Q: A tyrosine sits on the helical face of this target, with an asparagine, a leucine and a lysine nearby. The target is a lysozyme inhibitor LprI-like N-terminal domain-containing protein from Enterobacterales, possibly just one domain of it, and the binder is a nanobody.

Target: MRRILAVILLYSSFSHSADICHNITTSDQVASCSESKKDLADEYLNKQYSALLSKVNSAYMNDEFLKQEFVKNIKVAQRDWIKFRDSNCQLYSFQIDNKSPAYQTTFNECVAKMSEARGKELAELSGNI

Starting nanobody: QVQLQESGGGLVQAGGSLRLSCAASGSISSIVEAGWYRQAPGKQRELVAAIYSDGSTSYANSVKGRFTISRDNAANTVYLQMNSLKPEDTAVYYCNVDPLPRVSGDDDYWGQGTQVTVSS

Folding the sequences together gives this model.
Amino acid sequence: MRRILAVILLYSSFSHSADICHNITTSDQVASCSESKKDLADEYLNKQYSALLSKVNSAYMNDEFLKQEFVKNIKVAQRDWIKFRDSNCQLYSFQIDNKSPAYQTTFNECVAKMSEARGKELAELSGNI
Amino acid sequence: QVQLQESGGGLVQAGGSLRLSCAASGSISSIVEAGWYRQAPGKQRELVAAIYSDGSTSYANSVKGRFTISRDNAANTVYLQMNSLKPEDTAVYYCNVDPLPRVSGDDDYWGQGTQVTVSS
């Protein structure tokens, strides 16, 4: 009993999304891992988007008109980019049965790849301000 | 979907104070930016105050030193404390929230607005 409880405690605190991508043997497990990868890439993208808005706020503290225009343009660009990402990833998934786990895997991996790349683009933009 | 409800508007004498509240309902994983806008009759909607995810703030020049934006993340509520009100502050005040980058042509979430009238 003590050894089982110790093992459970060690895995329960760490066994979140990372364990989903370990020892995969089924297509449902591949799809679940792809969702974890998408979620991590979306977290990275959201972090970079938030950092960009904060950077514009500080860098343009003395020109409220330009600040507001830049923030507005960033929001518009990001919403348009999200629409493109999702439509683009639907193309990659189009020929796959949308009820199969492979559909979810293909869509999620496309989203994860695009979201990570976009996060780097936003970080670059932030660095040039 | 997120719904925003503004409250705290009304009629006040010049020099008075009001506190606006904007309560968000629904599921929000994080708020990237929240703000208060205002629109007087026949004028374009203008930003009054914004608060960002790092807690930093921005104010229109016309309200600096008189207005304070704040938020309570646990309550999903954004506040605007308006002091030393002037007749030129008379407008409909709108709450705006940008919780996450989201797809499908959705704009930021907007409230229905609350009227603030400052008499001379």

How do they meet?

A: The structures are computed, and every effect on binding is a judgment drawn from a model's assessment of the interface, with nothing measured. Numbering runs sequentially along each chain, not by an antibody scheme. That tyrosine is the target's Tyr49, touched by the binder's Val32 in CDR1 and Asp98 in CDR3. CDR2 lies along the target's Leu53, Ser54 and Asn57, while the binder's Glu33 and Asp108 form salt bridges with the target's Lys75.

Q: What does L100P do in the binder's CDR3?

A: The predicted effect is positive. Leu100 rests against the target's Asn46, and proline keeps that contact while also reaching Tyr49. The binder's Asp98 trades its hydrogen bond to Tyr49 for a salt bridge with Lys75, Arg102 gains a backbone hydrogen bond to the target's Arg85, and Asp108 loses its salt bridges. Proline restricts the backbone, which may hold the loop in a shape that fits. This becomes the best design so far.

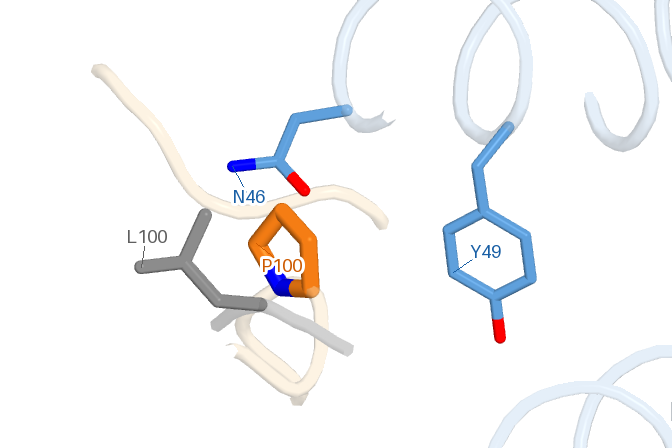
L100P beside the target's Asn46 and Tyr49, with the old side chain gray, the new one orange and target residues blue. Dashes in these pictures mark polar contacts in a single prediction; the discussion ignores those that don't recur across predictions.

Q: And adding S53G in CDR2 with R102D in CDR3?

A: Together they have a negative predicted effect. Ser53 only grazes the target, as does glycine. Asp102 loses the backbone bond to Arg85 and sits near the target's Asp42, where like charges may repel. The binder's Ser58 also loses its hydrogen bonds to the target's Glu64 and Lys67. Either change could be responsible, and neither is kept.

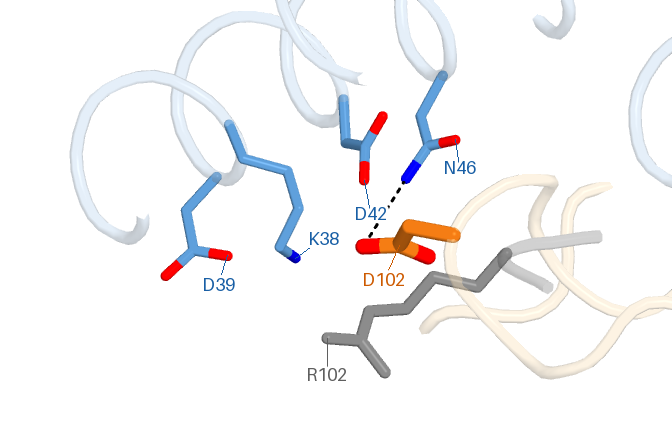
R102D with the target's Lys38, Asp39, Asp42 and Asn46.

Q: How does S56K in CDR2 fare?

A: Its predicted effect is strongly negative. Ser56 hydrogen-bonds to the target's Asn57, and with lysine the model finds no reliable way to seat the binder. A long, charged side chain may not fit where a small hydroxyl does. Serine stays.

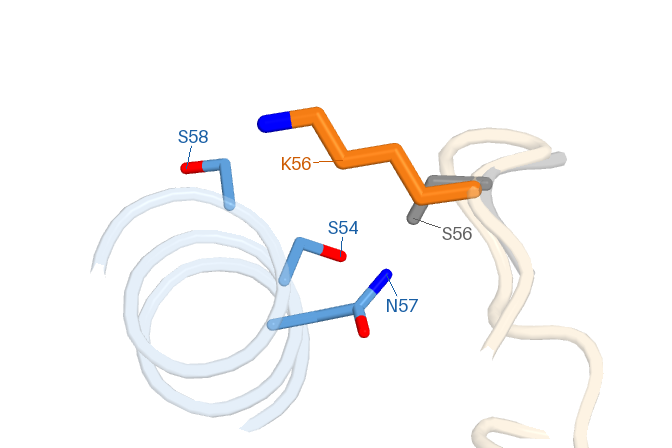
S56K laid onto the earlier design's pose, near the target's Ser54, Asn57 and Ser58.

Q: What about P101I in CDR3?

A: The predicted effect is negative, and large. Pro101 nestles among the target's Tyr49, Gln78, Arg79 and Ile82. Isoleucine lies against Asp42 and Leu45 instead, with a backbone bond to Asn46, and the loop loses its backbone bonds to the target's Arg85 and Asp86. The loop appears to shift without the ring, so proline is retained.

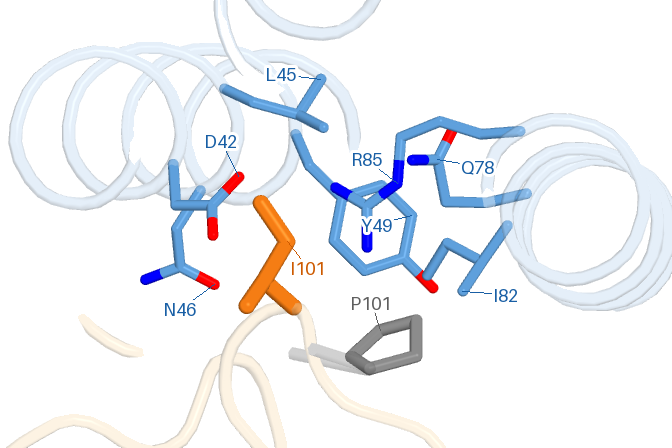
P101I amid the target's Asp42, Leu45, Asn46, Tyr49, Gln78, Ile82 and Arg85.

Q: Suppose CDR2 takes Y52L and D54N together?

A: That pair has a strongly negative predicted effect. The binder's Tyr52 covers the target's Leu53 and Asn57, and its Asp54 hydrogen-bonds to the target's Ser54. The variant has no dependable placement. Losing the broad aromatic ring, the charge or both could explain it, and the pair is dropped.

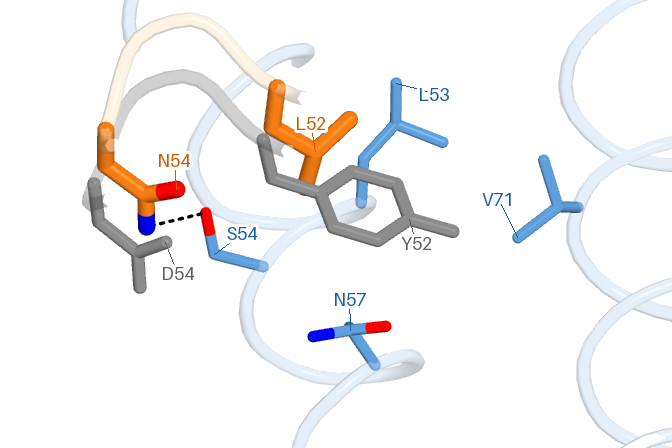
Y52L and D54N with the target's Leu53, Ser54, Asn57 and Val71.

Q: What happens with P100E?

A: The effect is predicted to be sharply negative. Proline lies against the target's Asn46 and Tyr49, whereas glutamate leaves the binding arrangement uncertain. It frees the backbone and brings a charge beside an aromatic ring, either of which might cost the fit. Pro100 stays.

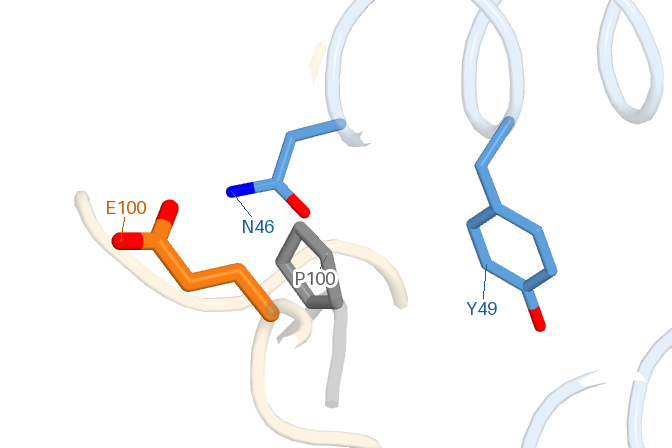
P100E next to the target's Asn46 and Tyr49.

Q: And its neighbor, with P99M?

A: The predicted effect is essentially neutral. Both proline and methionine merely brush the target's Arg79, although the binder's Asp98 regains its hydrogen bond to Tyr49. This proline seems less important than the two after it. The best design so far is unchanged.

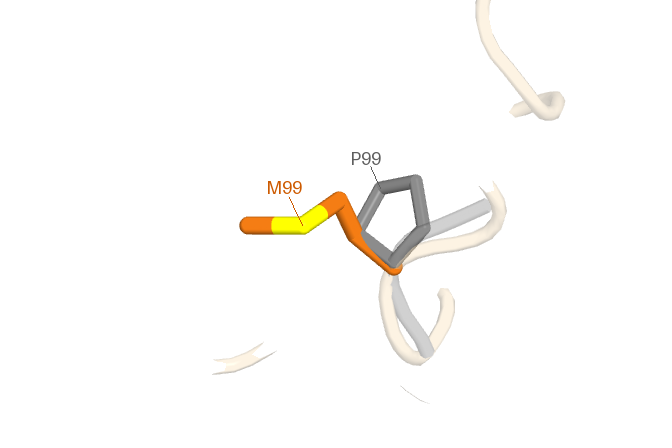
P99M, with no target residue close enough to be drawn.

Q: What does V103P do, further along CDR3?

A: It has a large negative predicted effect. Val103 skims the target's Ile82, Arg85 and Asp86, and proline makes no consistent contact. Nearby, Pro100 loses the target's Asn46, Pro101 loses Arg79, and Arg102 loses its bond to Arg85. Proline here probably forces a backbone shape that displaces its neighbors, so valine remains.

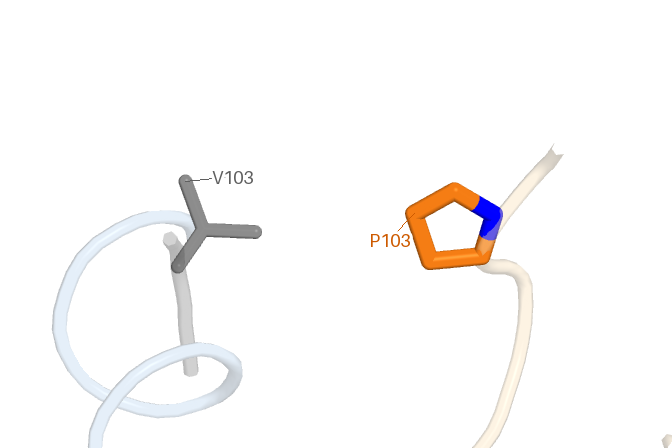
V103P, with the old binder laid onto the new pose and no target residue near enough to be drawn.

Q: How about D98Y with R102N?

A: The predicted effect is heavily negative. Asp98 forms salt bridges with the target's Lys75 and Arg79. Tyrosine still touches Lys75 and bonds to its backbone, but cannot pair charges. Asn102 adds hydrogen bonds to the target's Asp42 and Asn46, while the binder's Val32 comes away from Tyr49 and Leu53. The new bonds may not repay those losses, though the two changes cannot be separated. Both are discarded.

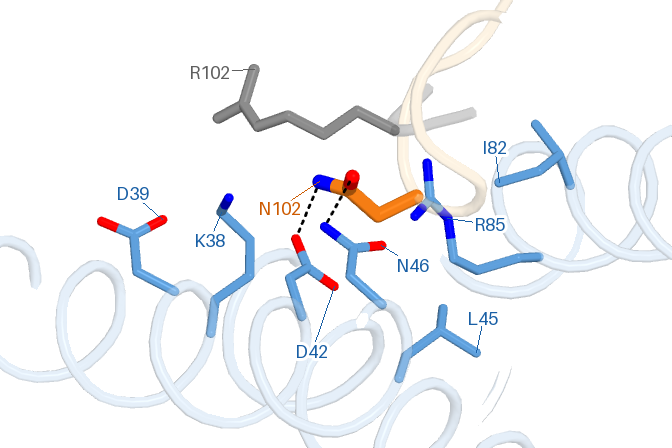
R102N among the target's Lys38, Asp39, Asp42, Leu45, Asn46, Ile82 and Arg85.

Q: What does P100S give?

A: A strongly negative predicted effect. Serine hardly reaches the target's Asn46 and loses proline's contact with Tyr49. The binder's Asp108 recovers salt bridges with Lys75 and Arg79, but Asp98 and Pro101 lose their hold on Arg79. Small size alone seems no substitute for the ring, and proline is kept.

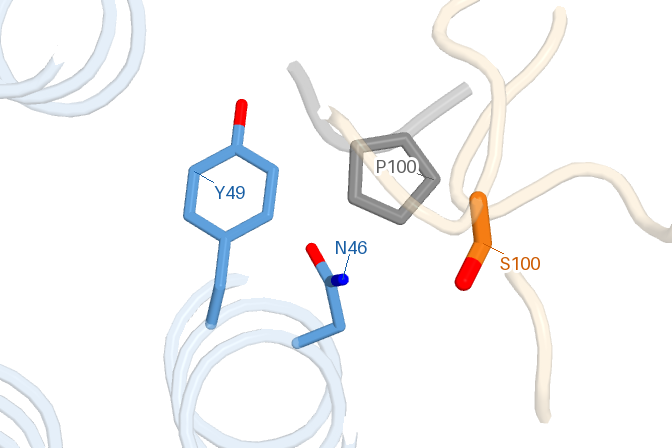
P100S beside the target's Asn46 and Tyr49.

Q: And S104V in the same loop?

A: Here the predicted effect is markedly negative. Ser104 lies against the target's Asp86 and hydrogen-bonds to it through the backbone. With valine, no trustworthy complex emerges. A branched, nonpolar side chain may crowd that acidic residue or distort the loop. Serine stays.

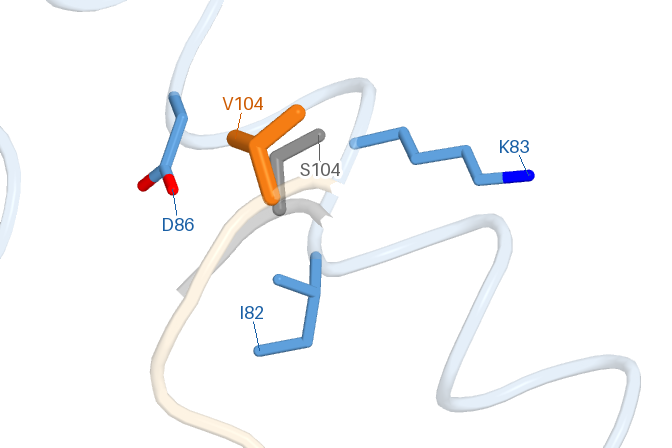
S104V near the target's Ile82, Lys83 and Asp86.

Q: What comes of Y59W in CDR2?

A: The predicted effect is negative. Tyrosine and tryptophan both make only glancing contact with the target's Glu64, so the contacts do not explain the result. The change is not carried forward.

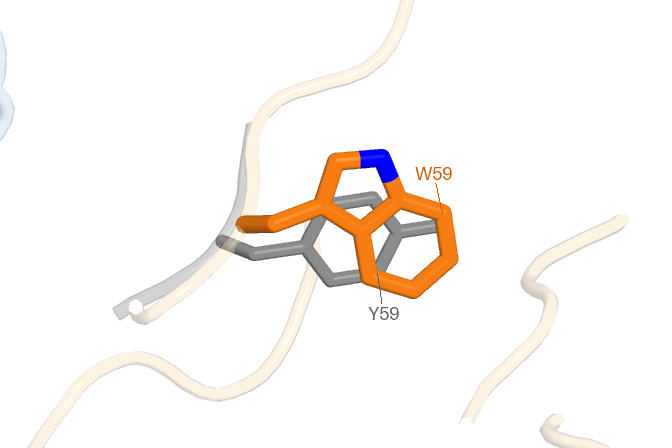
Y59W, with no target residue within drawing distance.

Q: What if CDR3 takes both D98L and D108L?

A: The predicted effect is negative by a wide margin. Asp98 pairs with the target's Lys75 and Arg79, and Asp108 sits at the fringe of Arg79. With leucines, the model cannot settle on a placement. Removing negative charge opposite this basic patch is a plausible cause, though neither change is isolated. Both aspartates remain.

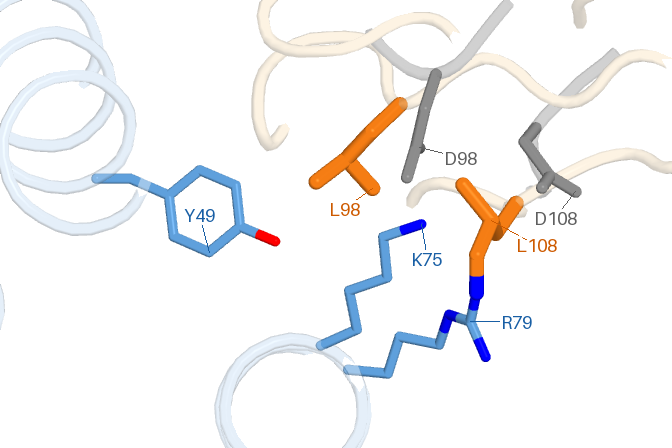
D98L and D108L with the target's Tyr49, Lys75 and Arg79.

Q: How does P100T compare with the best design so far?

A: Its predicted effect is strongly negative. Threonine only grazes the target's Asn46 and gives up Tyr49, and the binder's Pro101 loses the target's Gln78. Leucine, glutamate, serine and threonine all fall short of proline here, which suggests that the ring's shape and backbone restraint matter. Pro100 is retained.

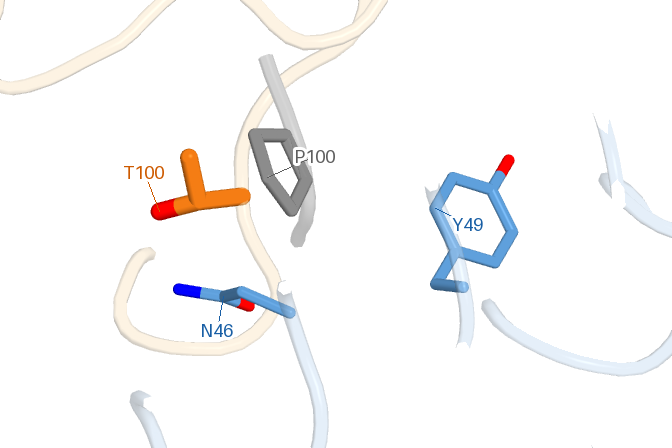
P100T alongside the target's Asn46 and Tyr49.

Q: What about V32A in CDR1?

A: This change has a positive predicted effect. Valine touches the target's Tyr49, Ser50 and Leu53, and alanine gives up only Leu53. The binder's Ser53 gains a hydrogen bond to the target's Ser54, and Asp98 gains one to Tyr49. Less bulk may let the neighboring loops settle against the helix. This is now the best design so far.

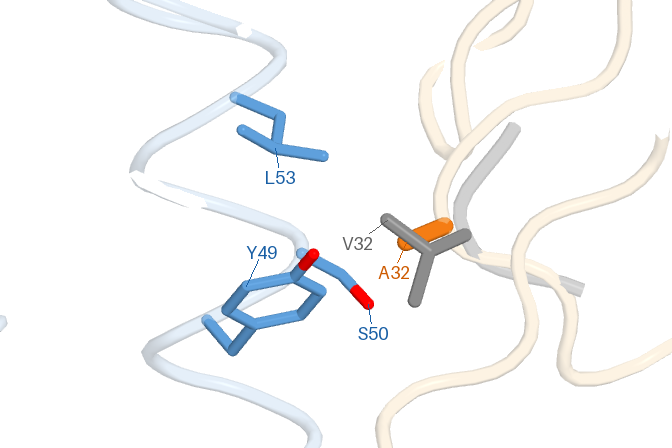
V32A against the target's Tyr49, Ser50 and Leu53.

Q: And Y59W again, with Ala32 in place?

A: This time the predicted effect is about neutral. Either ring still only brushes the target's Glu64, and the contacts offer no reason for the difference from before. Tyrosine stays.

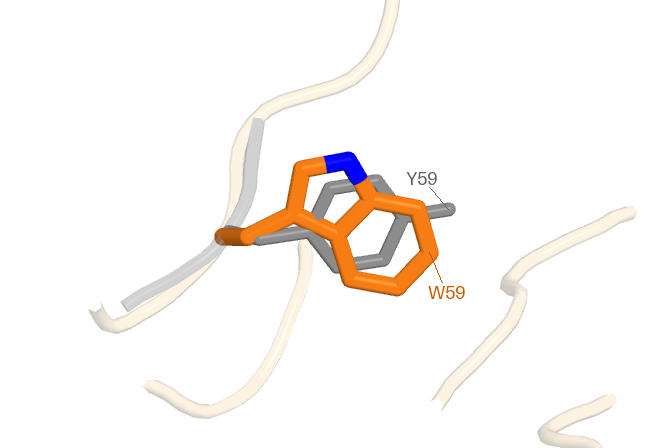
Y59W in the Ala32 design, with no target residue close enough to be drawn.

Q: What do S53A in CDR2 and D108E in CDR3 do together?

A: Their predicted effect is positive. Ala53 gives up serine's hydrogen bond to the target's Ser54 and only skims the helix. Asp108 scarcely reaches the target's Lys75, but the longer glutamate lies against it and forms a salt bridge, while the binder's Asp98 loses its own bridge to that lysine. Extra reach is a plausible benefit, but neither change can take the credit alone. Both are kept.

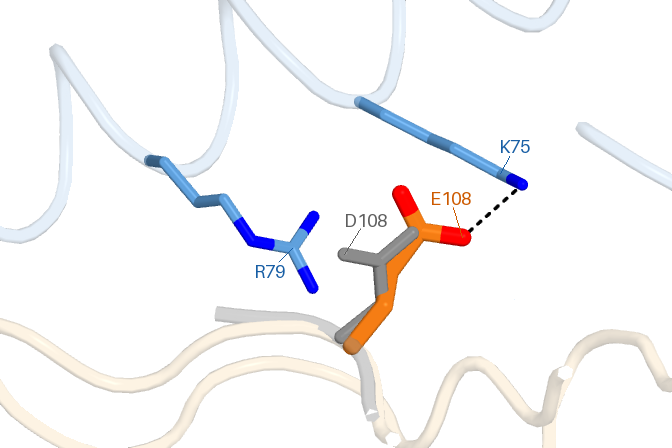
D108E with the target's Lys75 and Arg79.

Q: Which design is best overall?

A: That one, carrying V32A, S53A, L100P and D108E. Its predicted binding is far better than the starting nanobody's, and its interface is modelled with confidence.

Final nanobody: QVQLQESGGGLVQAGGSLRLSCAASGSISSIAEAGWYRQAPGKQRELVAAIYADGSTSYANSVKGRFTISRDNAANTVYLQMNSLKPEDTAVYYCNVDPPPRVSGDDEYWGQGTQVTVSS

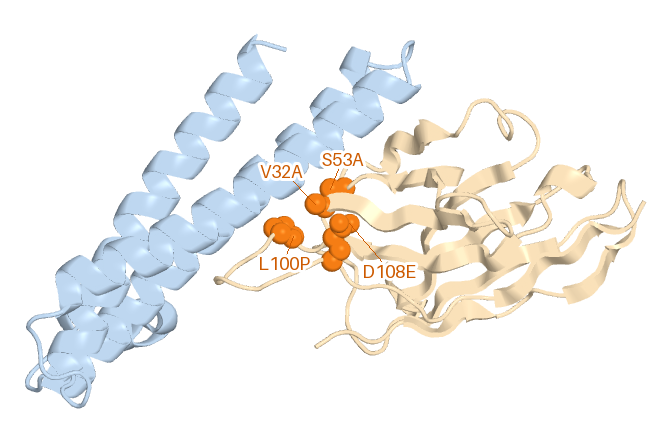
The whole final complex, with the target pale blue, the binder pale orange and side chains that differ from the start as orange spheres.

Q: So what does this target want from a binder?

A: The predictions favor compact side chains around the target's Tyr49: proline at binder positions 100 and 101, and alanine over valine at 32. Opposite the target's Lys75 and Arg79 they favor acidic residues, supplied by Glu33, Asp98, Asp107 and Glu108, although none is changed alone. The far end of CDR3 holds the target's Arg85 and Asp86 through the backbone of Arg102 and Ser104. In CDR2, they favor keeping the small, polar Ser56 at the target's Asn57, and the pair of aromatic Tyr52 and acidic Asp54 along the target's Leu53 and Ser54.

They disfavor replacing Pro100 or Pro101, lysine at 56, proline at 103, valine at 104, and stripping the charges from 98 and 108 together. The changes tried at 59 and 99 offer no predicted gain. A new contact is also a poor guide by itself, since the hydrogen bond from the binder's Asp98 to the target's Tyr49 appears in designs predicted to be better and worse alike.